Shaping an antibody against a CobB/CobQ-like protein

A phenylalanine sits on a target helix, just beside a pair of glutamates. The target is a CobB/CobQ-like glutamine amidotransferase domain-containing protein from an Actinomycetes bacterium, and the binder is an antibody Fv. Nothing here is tested in a lab: all structures and effects on binding are computed.

Target: MIKLFSFEPYYFNNNGDQGNLEVVEFLLTEQGIRFKESVTIEDADFVLIGDASKAVMEEYSKQLGKLHKPIAARYKQGLPTLLVGSAYEFFAETLGLQYRQQTRESKFVTTQDGYFGYRNSDKTLPACFVKDAFVATSLFGPVLIKNPELLERIITGLSGKLNLPKTVIELIETIRSQNG

Starting antibody: VH: DVQLQESGPSLVKPSQTLSLTCSVTGDSITNDFWSWIRKFPGNRLEYMGYVLSNGGAIYNPSLKSRISITRDTSKNQYYLDLNSVTTEDTATYYCANHQGSYWGQGTLVTVSA VL: DIVLTQSPATLSVTPGNSVSLSCRASQSVGLGVHWYQQKSHESPRLLIKAASILNSGIPSRFSGSGSGTDFTLSINSVETEDFGMYFCQQPFILPRTFGGGTKLEIK

Predicted structure:
Amino acid sequence: MIKLFSFEPYYFNNNGDQGNLEVVEFLLTEQGIRFKESVTIEDADFVLIGDASKAVMEEYSKQLGKLHKPIAARYKQGLPTLLVGSAYEFFAETLGLQYRQQTRESKFVTTQDGYFGYRNSDKTLPACFVKDAFVATSLFGPVLIKNPELLERIITGLSGKLNLPKTVIELIETIRSQNG
Amino acid sequence: DVQLQESGPSLVKPSQTLSLTCSVTGDSITNDFWSWIRKFPGNRLEYMGYVLSNGGAIYNPSLKSRISITRDTSKNQYYLDLNSVTTEDTATYYCANHQGSYWGQGTLVTVSA
Amino acid sequence: DIVLTQSPATLSVTPGNSVSLSCRASQSVGLGVHWYQQKSHESPRLLIKAASILNSGIPSRFSGSGSGTDFTLSINSVETEDFGMYFCQQPFILPRTFGGGTKLEIK
């Protein structure tokens, strides 16, 4: 039974980031793998914290602050995690990253490691920061559907061995070619 | 096999709360996520929301201030509450699992004075 | 919200002929749309998942294709039991949305 955690999914969804959870849930279902909701981050197999507005980040800053320790533990072990945008920035120091303001980048990019997506950020953080199945990114939208390698890292981290369906891989490659 | 059945009133007055129950048999509701969908006259379908563990449910923004979806694992049921209904809320209401492979039969709810 | 536009609104066909139903999204919809069939007085029945994956128990005369914003449901050699409404749904970008439907009817 795979346990899924999404931090305040109604509010932490500025870039459609809950679509990443929808993709994971769909692929677990297609493989016959059962899952359930996790109430706490410590009990979760997969953790998603999406992007939120400045006002929402301020409103939830105390609740997010309680997550520094479990997020650090997950990063150390490379456990299935997705931090997007403002969540990535909030936890960047916990991940050992420093950043400064920079000129806003708002365009499709391909990183040096080949990760593709729409970056909208004014911070010097790497567009994608990856350790095994732990992913932190400033790339918009359901980043997993644009990056079969990242999706495979997360799914394999959840189930031990899970091959992406060929139709899923072909769909993702089509999406990359249309935007890139 | 998983089966879902909606129950609740078929007639609700404007300004009242529409409350529906979905009873699930053949599986535990802890093994999936669970949705409410409605079909208006004229065949328009609207996804209302679904239950998720760590923050309750995810709702269609069009319903944000009026909707609540909750569950009771001991009864293997989940619920729809829609506040402050108007005649525009007249529809057939369906419960379904999150991925859409199992649906209830639907229940027509009419909102009328 | 992502708008799904289905065409045609009504499609008349003689049993034995093949048809294609269109679903166009206002923007990219992740892994693609699900396709549902709904007959009079019945609940929706899931046919196709994520653009092209045939749901368990669905006859092989149904197939799906497409990517990005353009999706097609194909029915090879329509049978009398296939008449009814067909809806596409995008399930990956919240809020989930449905198309307006295509009515498949006997010619």

Numbering runs sequentially along each chain. Antibody residues carry VH or VL, and unmarked residues, such as that phenylalanine, F26, are the target's. Each mutant is built on the running best and compared with it.

What does VH T30I/Y50N with VL L31G do? VH T30 grazes K36 and E37, VH Y50 hydrogen-bonds to E22, and VL L31 rests on F26 and V168. The mutant is expected to hurt binding badly, and no reliable pose emerges. Losing both a polar anchor and hydrophobic cover may be the cause, though the mutations cannot be separated.

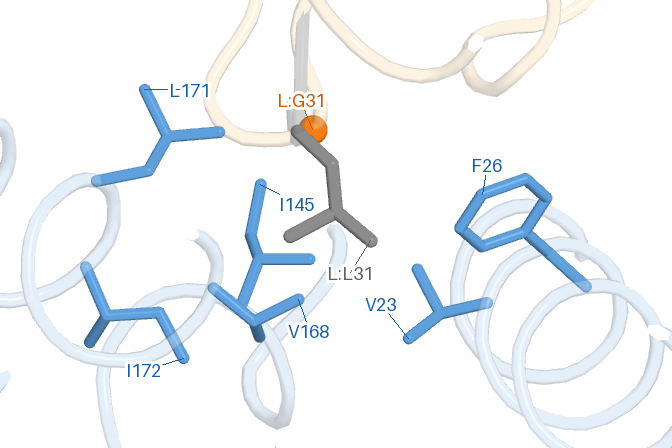
VL L31G is overlaid on the earlier pose near V23, F26 and L171, with the old side chain gray, the new orange and target residues blue. Throughout, dashed lines are the polar contacts of just the one model drawn; the text follows the consensus of the predictions, so the two can differ.

How does VH D27V/Y50M with VL A50H fare? VH D27 forms a salt bridge with R34, VH Y50 bonds to E22, and VL A50 lies against F26. This set is expected to hurt. The antibody docks differently, with VH M50 on T156, VL H50 at P148 and E152, and VH V27 without a lasting partner. Neither valine nor methionine can reproduce the old polar links, which may release the original pose.

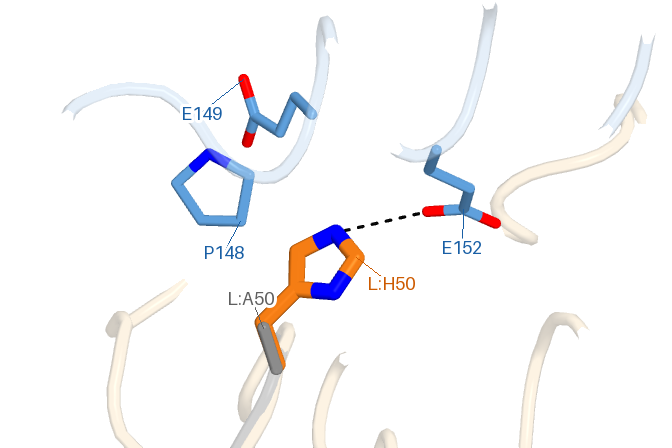
VL A50H is shown near P148 and E152, with the old antibody overlaid on the new pose.

What about VL I53T/F92L/L94F? VL I53 brushes F26, E30 and T167. In CDR-L3, VL F92 contacts V23 and F26, and VL L94 contacts Q18 and E22. Together the mutations are expected to hurt severely. The complex has no dependable arrangement, perhaps because CDR-L3 no longer matches the helix's shape.

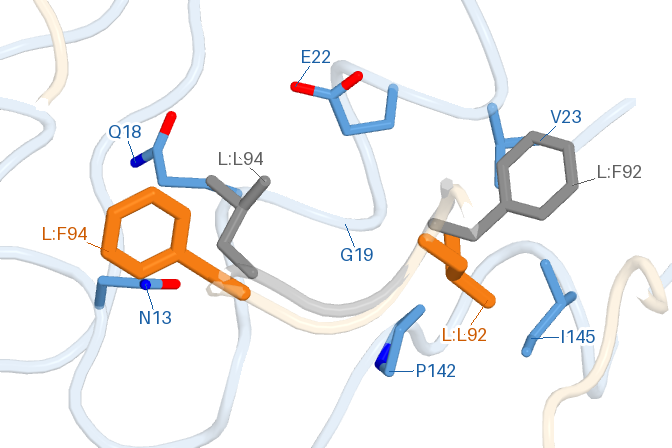
VL F92L/L94F is overlaid on the earlier pose near Q18, E22 and V23.

Where does VH D32Y/N54V/Y59L lead? VH N54 hydrogen-bonds to the backbone of S6, while VH D32 and VH Y59 skim F35 and Y10, respectively. The change is expected to hurt. VH Y32 gains F35 and VH V54 meets V39 and the E37 backbone, but VH L59 holds nothing steadily. The added packing may not repay the lost bond to S6.

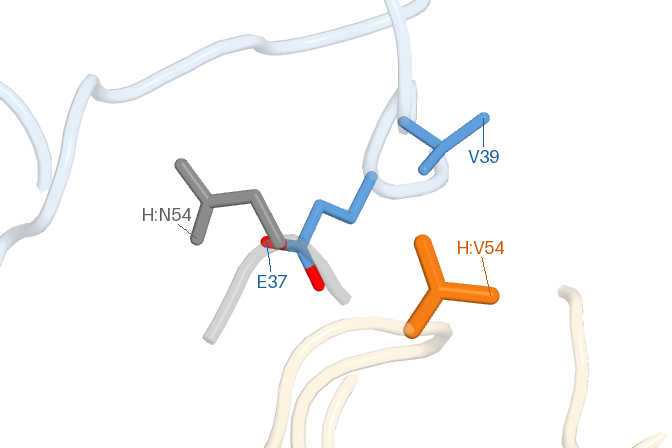
VH N54V is shown beside E37 and V39, with the old antibody overlaid on the new pose.

What happens with VH N31T and VL H34V/F92S? VH N31 lightly touches M1, R34 and F35, and the rings of VL H34 and VL F92 both press on F26. The mutant is expected to hurt greatly and yields no trustworthy pose. Removing those rings probably leaves F26 poorly enclosed.

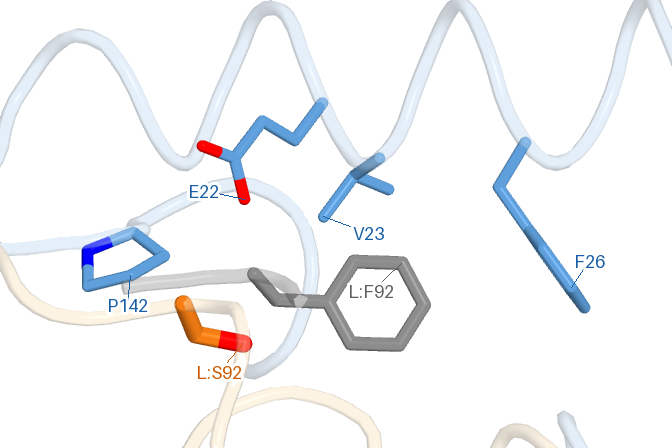
VL F92S is shown near V23, F26 and P142.

What does VH F33R do alone? This CDR-H1 phenylalanine lies against E25 and F35. The mutation is expected to help, and it joins the running best. Arginine still packs along E25 and forms salt bridges with E22, E25 and E37. A long, positive side chain appears to suit this acidic patch, even though VH D27 and VH R71 lose their own salt bridges.

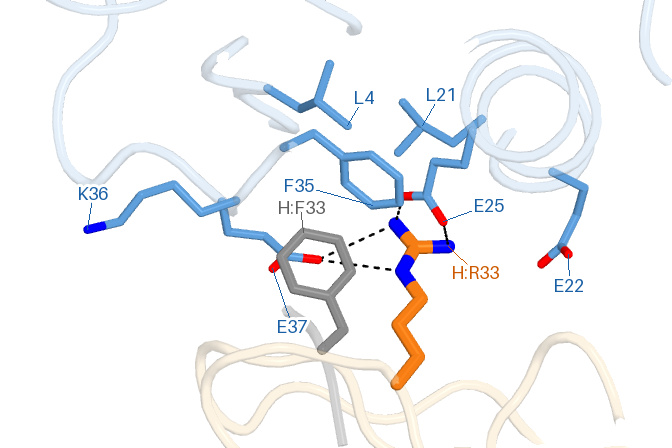
VH F33R is shown among E22, E25, F35 and E37.

How do VH I58Y/H98Y and VL L94Y work together? VH I58 contacts P9 and Q18, VH H98 hydrogen-bonds to E22, and VL L94 covers Q18, G19 and E22. These tyrosines are expected to hurt substantially. VH Y98 keeps the bond, but VH Y58 disengages, VL Y94 only grazes N13, and VH R33 and VH Y50 lose their links to E22. The rings may be too bulky for the space around Q18.

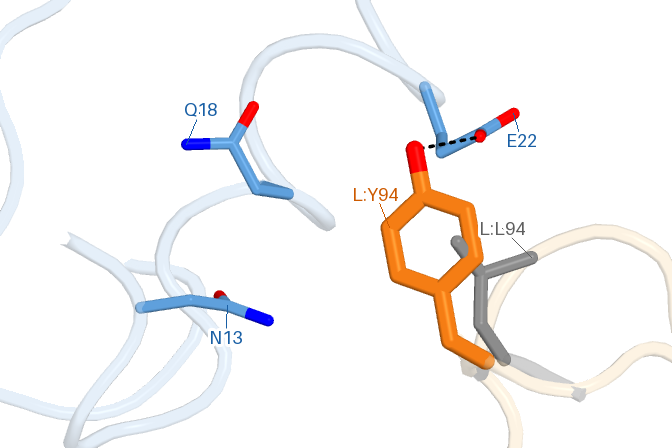
VL L94Y is shown near N13, Q18 and E22, with the old antibody overlaid on the new pose.

What is the effect of VL L31F? The CDR-L1 leucine now touches V23, F26, L27 and L171. Phenylalanine is expected to help and is carried forward. It retains those partners and extends to I145, L151 and I175, while the VL G30 backbone gains a hydrogen bond to Q178. The larger ring probably fills this hydrophobic pocket between helices more completely.

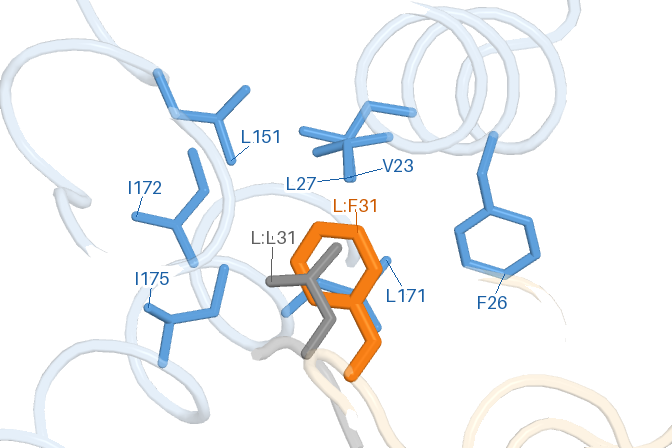
VL L31F is shown among V23, F26, L27, L151, L171 and I175.

What comes of VH H98R? This CDR-H3 histidine leans on E22 and hydrogen-bonds to it. The swap is expected to make little difference, so histidine stays. Arginine keeps the packing but trades the bond for a salt bridge to E25. With VH R33 already serving E25, another positive charge may add little.

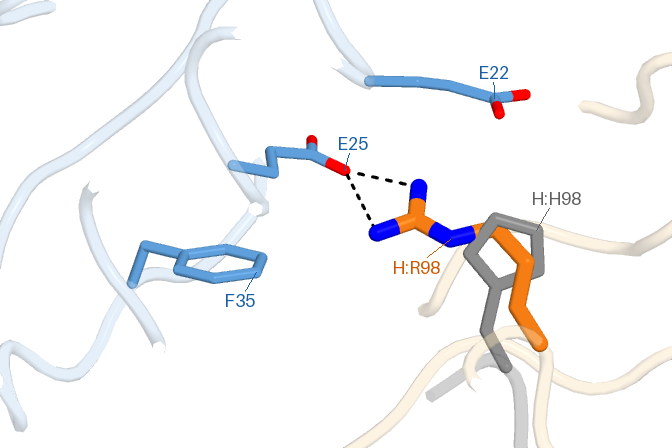
VH H98R is shown near E22, E25 and F35.

How does VL F31M/I53L/F92Y compare? VL F31 occupies the pocket, VL I53 touches L171, and VL F92 lies on V23 and F26. The combination is expected to hurt markedly. VL M31 reaches only V23 and F26, VL L53 shifts to F26 and T167, and VL Y92 exchanges its packing for a backbone hydrogen bond with G19. Less hydrophobic burial is a likely cause.

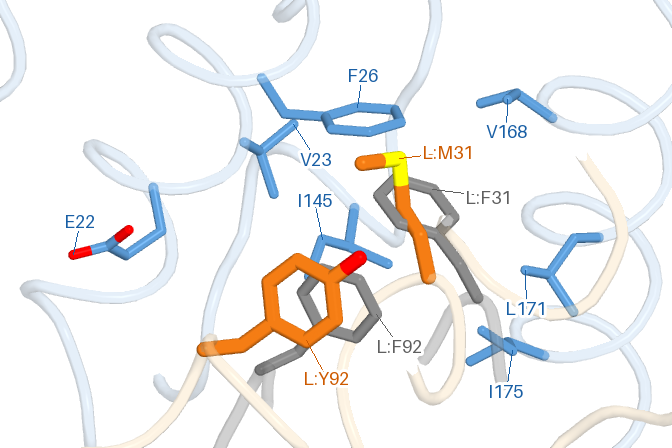
VL F31M/F92Y is shown near V23, F26, I145 and L171.

What follows from VH R33S? In the running best, the arginine pairs with E22 and E25 and touches E37. This single mutation is expected to hurt badly, leaving no convincing pose. Serine has neither arginine's charge nor the bulk of the original phenylalanine, so the position seems to need reach as well as benefit from charge.

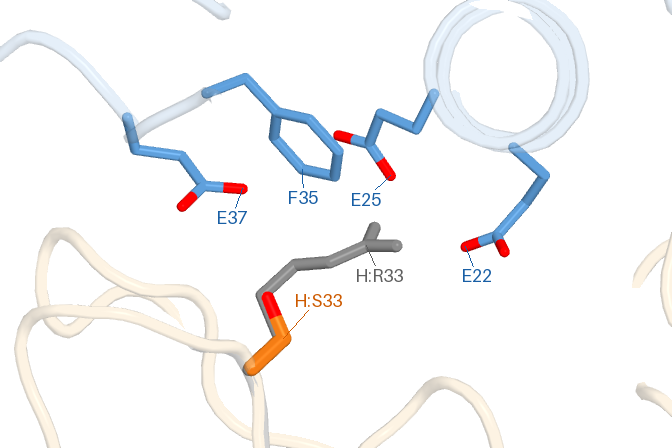
VH R33S is overlaid on the earlier pose near E22, E25 and E37.

What about VH L52R/I58L with VL H34F? VH L52 rests on E37, VH I58 on P9 and Q18, and VL H34 on F26. The set is expected to help, and all three mutations enter the running best. VH R52 adds a salt bridge to E37 while packing against P9, VH L58 keeps Q18, and VL F34 keeps F26. The charge pair is a plausible contributor, but no mutant isolates it.

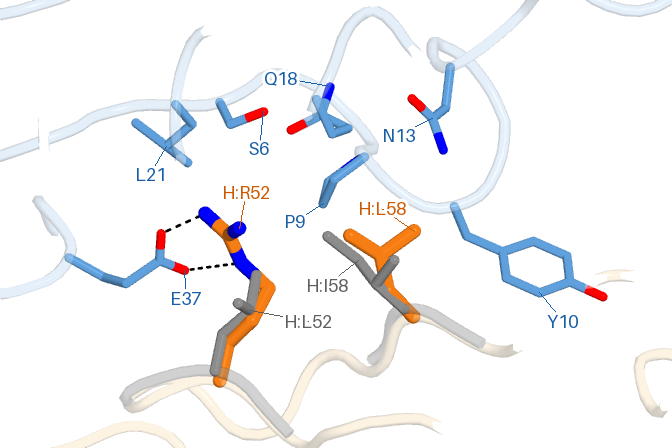
VH L52R/I58L is shown near P9, Q18 and E37.

Where does VH L58G with VL F92L/L94R lead? VH L58 and VL L94 both contact Q18, and VL F92 spans E22, V23, F26 and I145. The mutant is expected to hurt severely. VL R94 forms a salt bridge with E22, but VH G58 loses its hold and VL L92 leaves V23 and F26 for G19 and P142. An extra charge pair apparently cannot offset the lost fit.

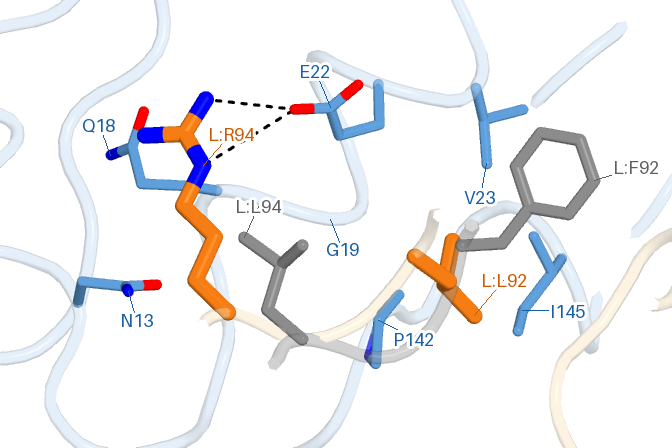
VL F92L/L94R is shown near Q18, E22, V23 and P142.

What does VH R33Y/R52K with VL F31L do? The arginines pair with E25 and E37, respectively, and VL F31 sits in the pocket. These replacements are expected to hurt. VH Y33 hydrogen-bonds to E25 and touches F35, VH K52 scarcely meets E37, and VL L31 retreats to V23 and F26. Lost salt bridges and a less well filled pocket probably share the cost.

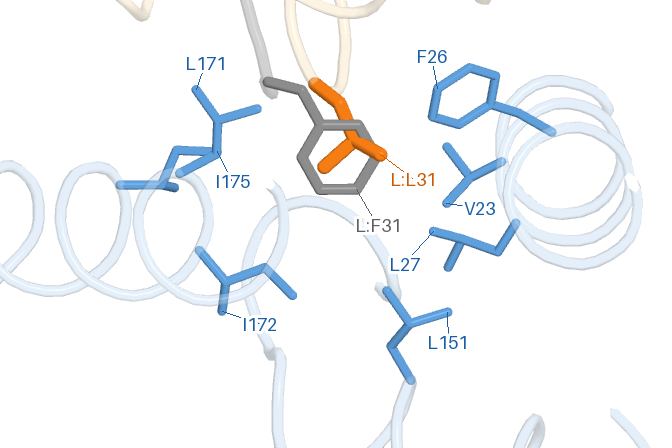
VL F31L is shown among V23, F26, L27, L171 and I175.

The best design overall carries VH F33R/L52R/I58L and VL L31F/H34F. It has a confidently modelled interface and is predicted to bind far better than the start.

Final antibody: VH: DVQLQESGPSLVKPSQTLSLTCSVTGDSITNDRWSWIRKFPGNRLEYMGYVRSNGGALYNPSLKSRISITRDTSKNQYYLDLNSVTTEDTATYYCANHQGSYWGQGTLVTVSA VL: DIVLTQSPATLSVTPGNSVSLSCRASQSVGFGVFWYQQKSHESPRLLIKAASILNSGIPSRFSGSGSGTDFTLSINSVETEDFGMYFCQQPFILPRTFGGGTKLEIK

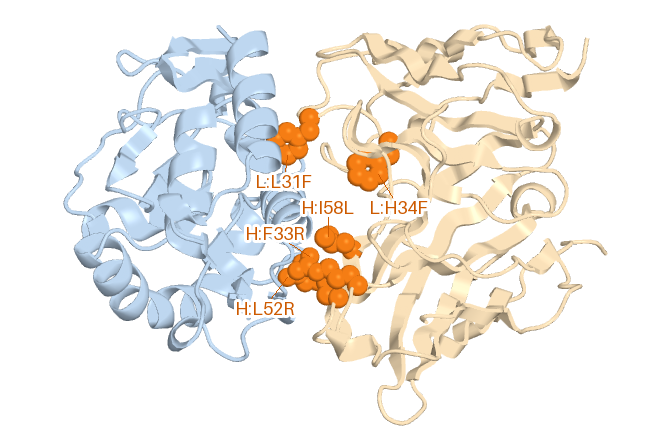
The final complex has the target in pale blue, the antibody in pale orange and the changed side chains as orange spheres.

The predictions favor a binder that serves both a hydrophobic pocket and an acidic patch. Single mutations support phenylalanine at VL 31, reaching past F26 toward L151, L171 and I175, and arginine at VH 33, facing E25. Combined mutations more tentatively favor arginine at VH 52 for E37, rings at VL 34 and VL 92 around F26, and leucine-sized side chains at VH 58 and VL 94 near Q18. VH Y50, VH H98 and VL R96 supply polar partners for E22.

The predictions argue against shortening VH 33, underfilling the pocket, replacing VH Y50 or VL F92, and crowding Q18 with rings. Positive charge looks most useful where it meets a glutamate while preserving the packing around it.